# Editing a minibinder against a Larkinella DUF2442 protein

The target is a DUF2442 domain-containing protein from Larkinella.

Target sequence: MDTATLLKSLKVNTVWFDAEKVYFNLTDGRTIGSPLTWFPRLKNASDSQRQNWRLIAGGYGVHWEEIDEDLSAEGMLLYNLQTNP

Starting binder sequence: MIKLILDLKHNKFILQSDGKEFEFPRGWKLRVRVGGKKPTKKDLDELDKLWDKFIDAIENDEDYELIIKQ

Here is the predicted structure of the unmutated complex.
Amino acid sequence: MDTATLLKSLKVNTVWFDAEKVYFNLTDGRTIGSPLTWFPRLKNASDSQRQNWRLIAGGYGVHWEEIDEDLSAEGMLLYNLQTNP
Amino acid sequence: MIKLILDLKHNKFILQSDGKEFEFPRGWKLRVRVGGKKPTKKDLDELDKLWDKFIDAIENDEDYELIIKQ
């Protein structure tokens, strides 16, 4: 998979949380969850701060305005694979 | 013209068009930067518009350029 194809295929549709994880629903139907302990700014954020997110770069990334945190779909996938690219 | 620059030395890519430039660290942390600084809301809105053009260019196989920078 080349870089352009990867960027086109890795789009976040929505973001949501439970007590232990942050989740990305991707536009290709996948759901990726990661422990909040990997992202201290999100773990320590209030519910309001966690909800204050927006998609950026057409859904390639998610931006949390109040905590200055960005996560990409690529980054979430890399953590879940537990391999270095 | 839209340029996608892969900066291998700094492990990031840069989306550039018409004097606009957005940097994306590759890997687990994104941390979008504009001129080395935290992007404003306006910067992020502009990024979204540029991204739409970029995706259209890829789909139509026209008006973008891939550059590998070392």

All structures here are predicted, and every effect on binding is computed from them rather than measured.

## 1. F24L+W28M

In the starting binder, Phe24 on strand 3 grazes the target's Ala57, and the loop residue Trp28 rests against the target's Tyr79. Relative to that design, F24L+W28M is predicted to strengthen the association, and the mutant becomes the current lead.

Leu24 makes no consistent contact, while Met28 keeps the packing on Tyr79. A flexible methionine may fit that aromatic surface more easily than tryptophan, but either edit could account for the gain.

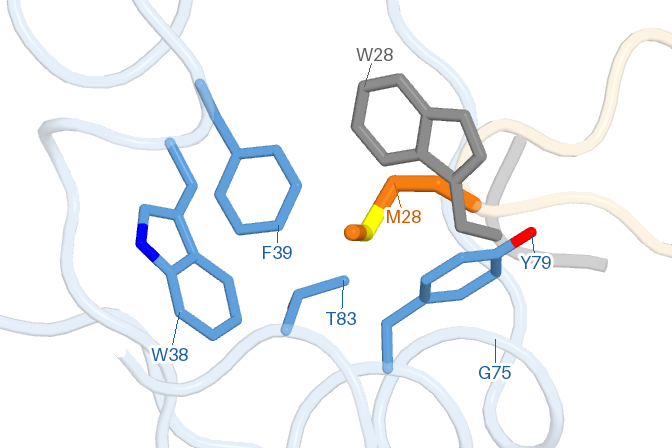
W28M beside target Trp38, Phe39 and Tyr79, with the old side chain gray, the new one orange and target residues blue. Only one of the repeated predictions is pictured each time, with dashes for its possible hydrogen bonds; the description keeps to bonds found in a majority of the models.

## 2. L24R+E59D

The binder's Leu24 has no regular partner, and Glu59 on its helix lies against the target's Lys8. In the L24R+E59D mutant, predicted recognition of the target is poorer, so neither edit is kept.

No reliable pose emerges, leaving no contacts to inspect. A long, charged arginine may suit position 24 badly, though this pair cannot establish that.

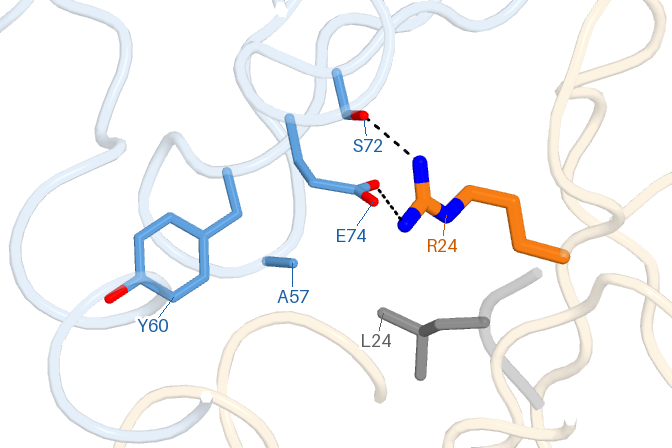
L24R with target Ala57, Tyr60, Ser72 and Glu74.

## 3. D48N

Asp48, on the binder's helix, forms a salt bridge with the target's Arg54, touches its Ile56 and hydrogen-bonds to its Ala57 backbone. The D48N mutant comes out binding about the same in the prediction, and the current lead stands.

Asn48 gives up the salt bridge but keeps the other contacts and adds a hydrogen bond to the target's Leu55 backbone. An amide can donate hydrogen bonds as well as accept them, which plausibly offsets the lost charge.

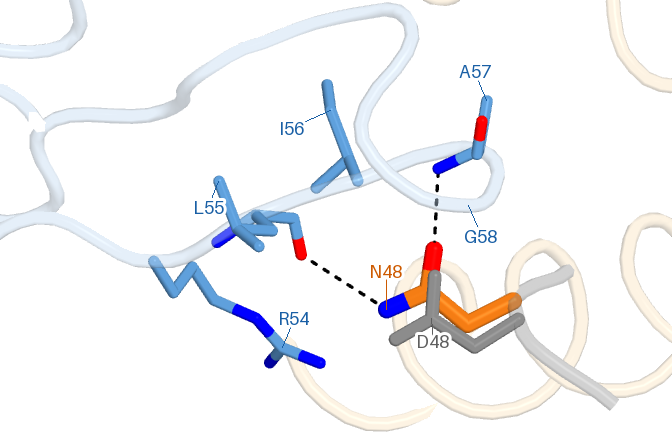
D48N with the target stretch from Arg54 to Gly58.

## 4. R26K+F54P

The binder's loop residue Arg26 pairs with the target's Glu74, and Phe54 on the helix just brushes the target's Leu7. R26K+F54P is expected to weaken the complex greatly and is set aside.

The mutant cannot be placed on the target with confidence. Proline is the natural suspect, since it lacks the backbone hydrogen a helix needs, but the lysine may also contribute.

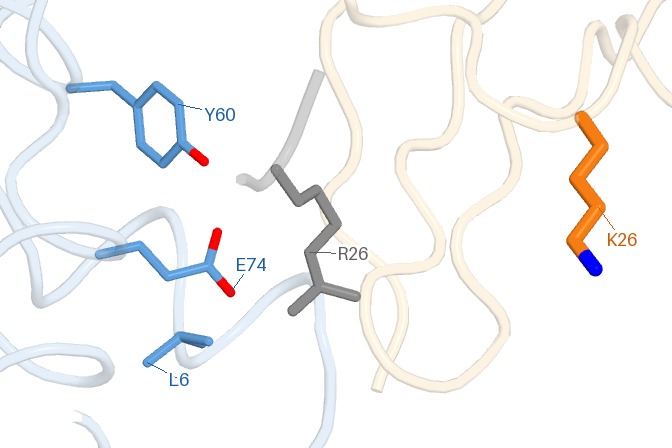
R26K, laid onto the earlier design's pose, with target Leu6, Tyr60 and Glu74.

## 5. L47P

Leu47 sits in the binder's helix, against the target's Ala57. The L47P mutant is predicted to bind far less tightly than the current lead, so leucine stays.

There is no trustworthy pose. Proline probably distorts the helix that presents the binder's Asp48 and Trp51 to the target, costing more than one hydrophobic contact.

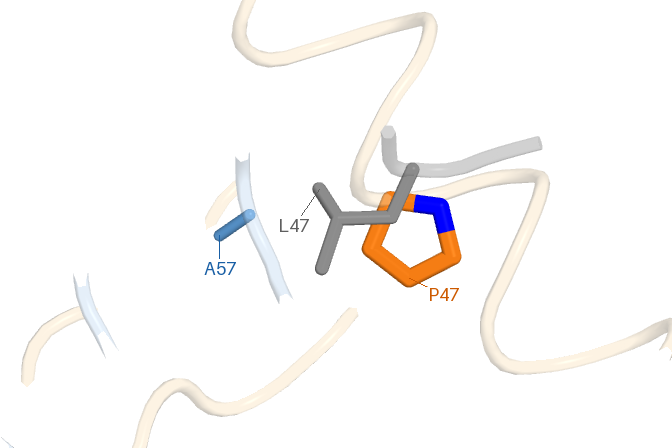
L47P with target Ala57.

## 6. M28A+D48I

The binder's Met28 leans on target Tyr79, while its Asp48 engages target Arg54, Ile56 and the Ala57 backbone. Compared with the current lead, M28A+D48I sharply weakens the modelled association, and both edits are dropped.

No dependable arrangement of the complex appears. Alanine removes most of a hydrophobic side chain, and isoleucine cannot make aspartate's polar contacts, so two separate attachment points may fail together.

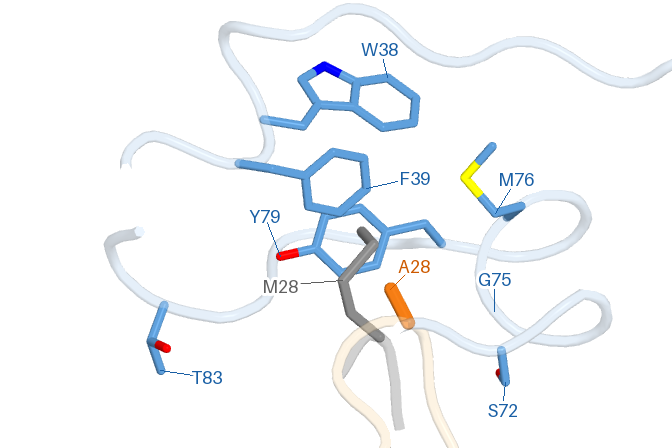
M28A with target Trp38, Phe39, Met76 and Tyr79.

## 7. F13Y

Phe13, on the binder's strand 2, sits against the target's Thr3, Leu7 and Tyr60. In the F13Y mutant, computed recognition of the target is better, and the edit joins the current lead.

Tyr13 still touches Thr3 and Leu7, and it trades Tyr60 for packing and a hydrogen bond with the target's Glu74. The likely benefit is a hydroxyl that reaches a carboxylate while the ring continues to cover nonpolar surface. Elsewhere, the binder's Met28 picks up the target's Trp38.

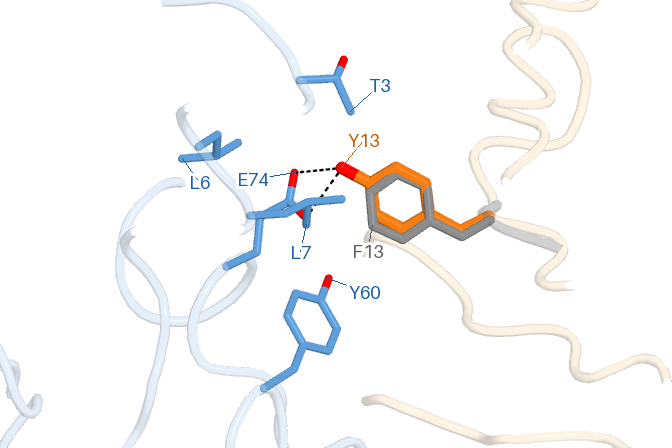
F13Y with target Thr3, Leu7, Tyr60 and Glu74.

## 8. E59D+L66I

Glu59 on the binder's helix now only skims the target's Lys8, and Leu66 on strand 5 touches the target's Thr3. For E59D+L66I, the prediction is much better binding, and both edits are carried forward.

Asp59 forms a salt bridge with Lys8, and Ile66 covers the target's Ala4 as well as Thr3. The binder's Pro25 also gains backbone hydrogen bonds to target Tyr60 and Ser72. The shorter acid and the isoleucine may seat the binder better against the target's N-terminal helix, though their shares cannot be separated. E59D is evidently tolerable here, which casts suspicion on L24R in mutant 2.

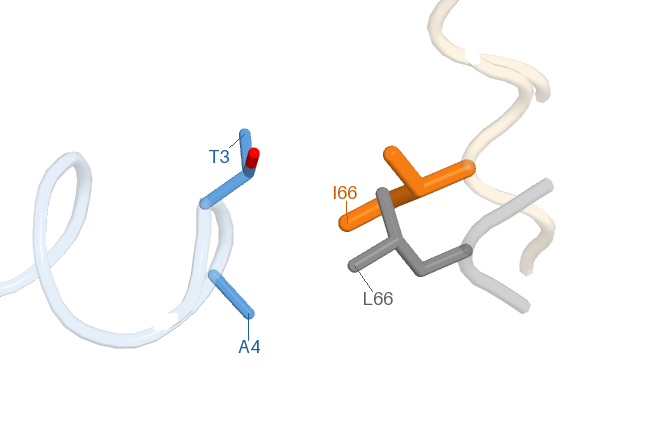
L66I with target Thr3 and Ala4.

## 9. P25W

Pro25, on the binder's strand 3, hydrogen-bonds through its backbone to the target's Tyr60 and Ser72. P25W is expected to strengthen the complex, and this mutant takes over as the current lead.

Trp25 has no persistent target contact, so its own interactions do not explain the gain. The binder's Lys29, however, gains packing on target Phe39 and a salt bridge to target Glu69. Replacing the proline may let the following loop settle differently.

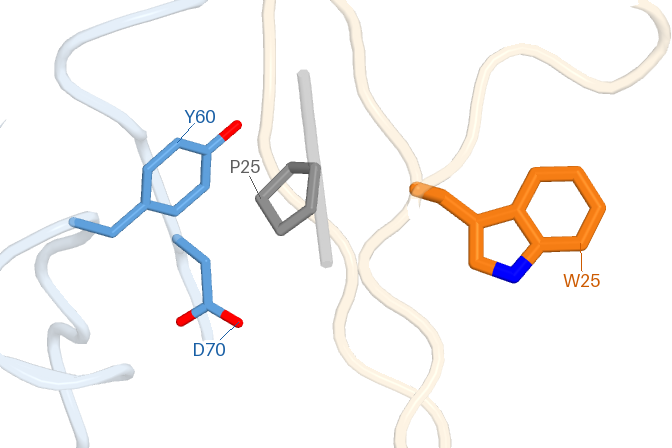
P25W with target Tyr60 and Asp70.

## 10. Y13R+L30M

The binder's Tyr13 touches target Leu7 and Tyr60 and hydrogen-bonds to Glu74. Its loop residue Leu30 nestles among target Ile56, Tyr60, Asp70, Leu71 and Ser72, pairing backbones with Asp70. The Y13R+L30M complex is modelled as far less tight than that of the current lead, and the pair is discarded.

Arg13 makes a salt bridge to Glu74 and a hydrogen bond to Tyr60, but the ring's packing is gone. Met30 keeps leucine's neighbours yet loses the backbone bond. Either loss could outweigh the new polar contacts.

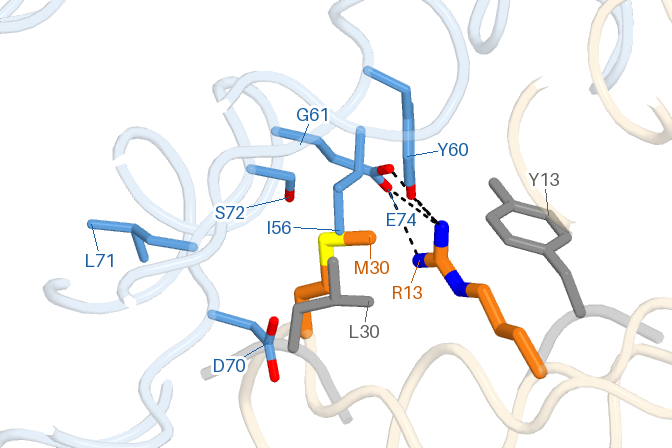
Y13R+L30M with target Ile56, Tyr60, Asp70 and Glu74.

## 11. I55W

Ile55, on the binder's helix, lies against the target's Lys8. Relative to the current lead, I55W greatly weakens the predicted association, so isoleucine remains.

Trp55 spreads across target Ala4, Leu7 and Lys8. Meanwhile the binder's Ile58 loses Ala4 and Lys8, and its Ile66 loses target Thr3. The bulky indole seems to gain contacts by prying its neighbours off the target helix.

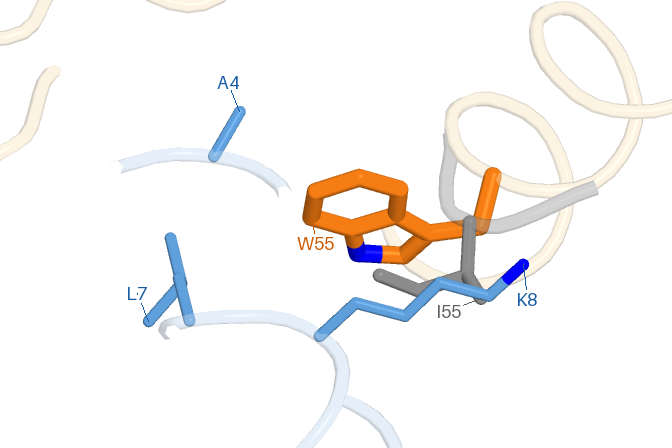
I55W with target Ala4, Leu7 and Lys8.

## 12. K29S

Lys29, in the binder's loop, runs along the target's Phe39, Glu69 and Leu71 and forms a salt bridge with Glu69. In the K29S mutant, predicted recognition is essentially intact, and the current lead keeps its lysine.

Ser29 hydrogen-bonds to Glu69 without the packing. A small polar residue appears sufficient, suggesting that lysine's length and charge add little overall.

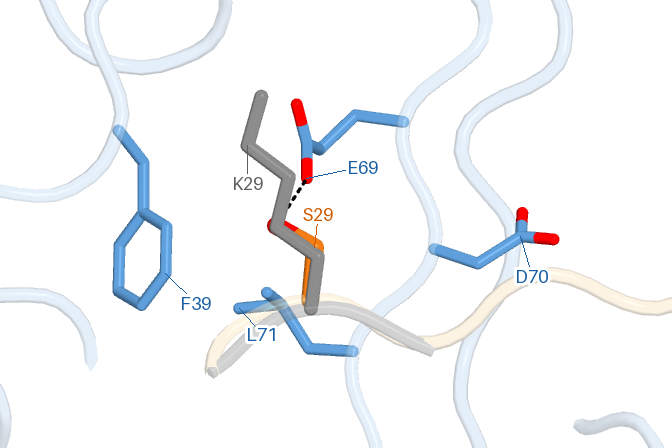
K29S with target Phe39, Glu69, Asp70 and Leu71.

## 13. M28N+L30M

The binder's Met28 contacts the target's Trp38, Phe39 and Tyr79, while Leu30 fills the site between target Ile56, Tyr60 and the Asp70 strand. M28N+L30M turns out to bind worse in the prediction and is not retained.

Asn28 makes only glancing contact with target Phe39, Leu71 and Tyr79. Met30 preserves leucine's contacts, this time including the backbone bond. That points to the short, polar asparagine as the likelier cause.

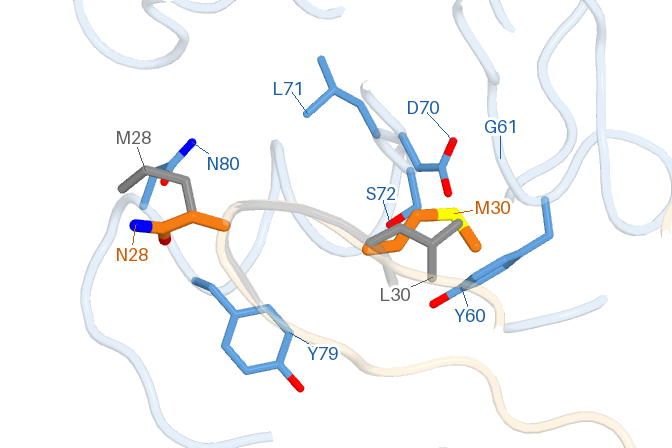
M28N+L30M with target Tyr60, Asp70, Leu71 and Tyr79.

## 14. Y13F+K29R

The binder's Tyr13 combines packing on target Leu7 and Tyr60 with a hydrogen bond to Glu74, and its Lys29 contacts target Phe39, Glu69 and Leu71. Y13F+K29R is expected to weaken the complex, leaving the current lead in place.

Phe13 holds Leu7 and Tyr60 but loses Glu74. Arg29 keeps the Glu69 salt bridge while approaching the target's positively charged Arg41. Mutant 7 suggests that the missing hydroxyl matters, and repulsion may add to the cost.

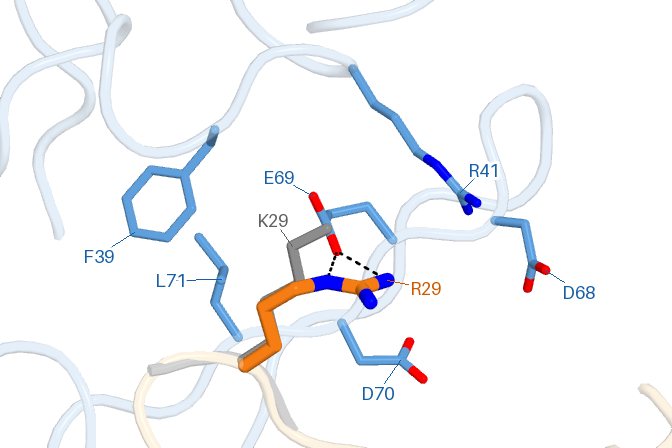
K29R with target Phe39, Arg41, Glu69 and Leu71.

## 15. M28F+I58M

Met28 in the binder's loop sits against target Trp38, Phe39 and Tyr79, and Ile58 on its helix against target Ala4 and Lys8. The M28F+I58M mutant is computed to bind less tightly than the current lead, so neither edit goes forward.

Both new side chains keep the same partners, and the contacts alone do not explain the decline. A rigid ring at 28 or an unbranched chain at 58 may simply fit less well.

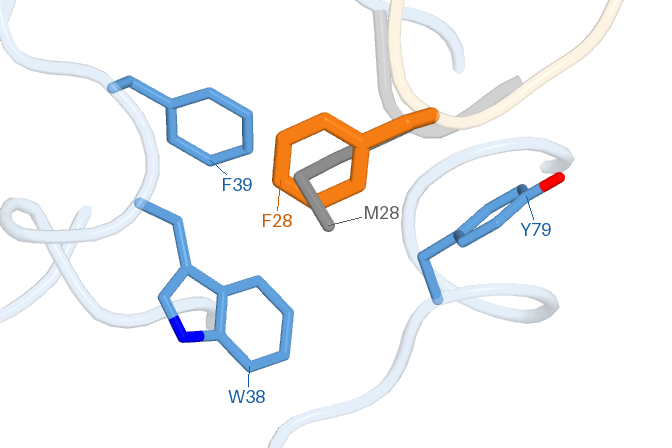
M28F with target Trp38, Phe39 and Tyr79.

## 16. D48N

The binder's helical Asp48 still pairs with target Arg54 and touches Ile56, and now bonds to the backbone of both Ala57 and Gly58. Against the current lead, D48N leaves the predicted association about unchanged, and aspartate is retained.

Asn48 again exchanges the salt bridge for a hydrogen bond to the target's Leu55 backbone. Seeing this in two backgrounds suggests that the charge is dispensable when hydrogen bonding replaces it.

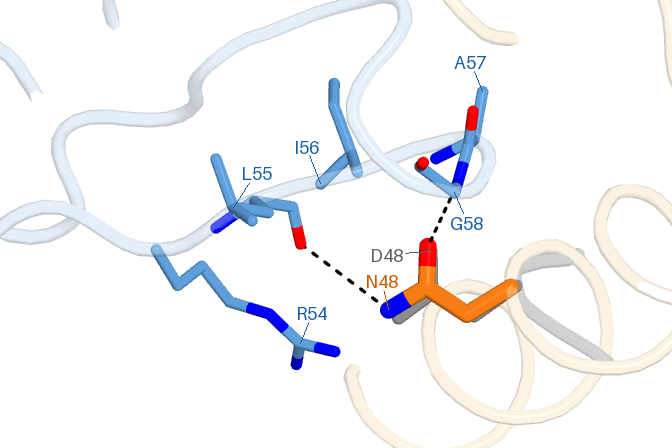
D48N with target Arg54, Leu55, Ile56, Ala57 and Gly58.

## 17. R26V+L30H

In the binder's loop, Arg26 forms a salt bridge with target Glu74, and Leu30 lies among target Ile56, Tyr60, Asp70, Leu71 and Ser72. In the R26V+L30H mutant, modelled recognition is far poorer, and the edits are rejected.

Val26 finds no lasting partner. His30 keeps the backbone bond to Asp70 but packs only against Leu71, and the binder's Arg31 ends up near the target's like-charged Arg41. The lost salt bridge and the reduced hydrophobic packing probably both contribute.

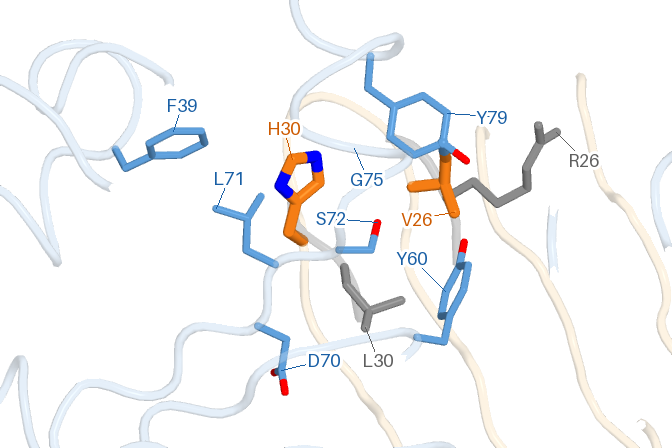
R26V+L30H with target Tyr60, Asp70, Leu71 and Ser72.

## 18. M28N

This edit changes only the binder's Met28, which faces the target's Trp38, Phe39 and Tyr79. The prediction for M28N is much worse binding, so methionine stays.

Asn28 scarcely reaches target Tyr79 and Leu81, and the binder's Lys29 loses its packing on target Phe39 and Leu71. The aromatic patch appears to need a sizeable nonpolar partner, which may also steady the loop. Asparagine alone could therefore explain mutant 13, though it is unclear why that pair suffers less.

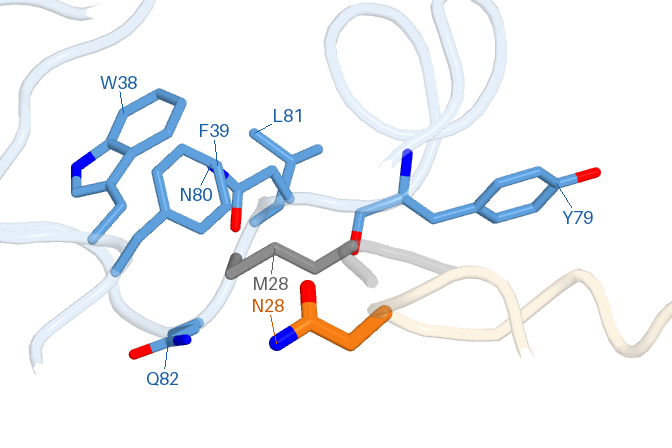
M28N with target Trp38, Phe39, Tyr79 and Leu81.

## The final design

The best design overall is mutant 9, which carries F13Y+F24L+P25W+W28M+E59D+L66I. It is predicted to bind far better than the starting binder, and its interface is modelled with confidence.

Final binder sequence: MIKLILDLKHNKYILQSDGKEFELWRGMKLRVRVGGKKPTKKDLDELDKLWDKFIDAIDNDEDYEIIIKQ

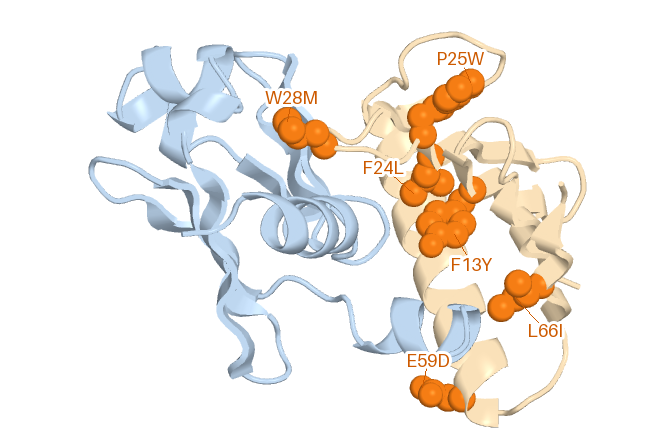
The whole final complex, with the target pale blue, the binder pale orange and side chains that differ from the start as orange spheres.

## What this target wants from a binder

The predictions favor a binder loop with two hydrophobic anchors. Methionine at 28 suits the target's aromatic patch of Trp38, Phe39 and Tyr79. Leucine at 30 fits against target Ile56 and Tyr60 while pairing backbones with Asp70, although it is never edited alone. The target's Glu74 is well served by tyrosine at binder position 13, which offers both a ring and a hydroxyl, and by arginine at 26. Lysine and serine do about equally well at 29, opposite target Glu69.

On the binder's helix, the predictions favor a hydrogen-bonding aspartate or asparagine at 48, facing the target backbone around Ala57. The binder's Leu44, Leu47 and Trp51 supply the surrounding packing. Against the target's N-terminal helix, the preferred set is isoleucine at 55, 58 and 66, with aspartate at 59 for target Lys8. Tryptophan is preferred to proline at 25, apparently through an indirect effect.

The clearest things to avoid are proline within the binder's helix, tryptophan at 55 and a short polar residue at 28. Paired edits also argue, less directly, against arginine at 13 or 24, valine at 26, histidine at 30 and isoleucine at 48.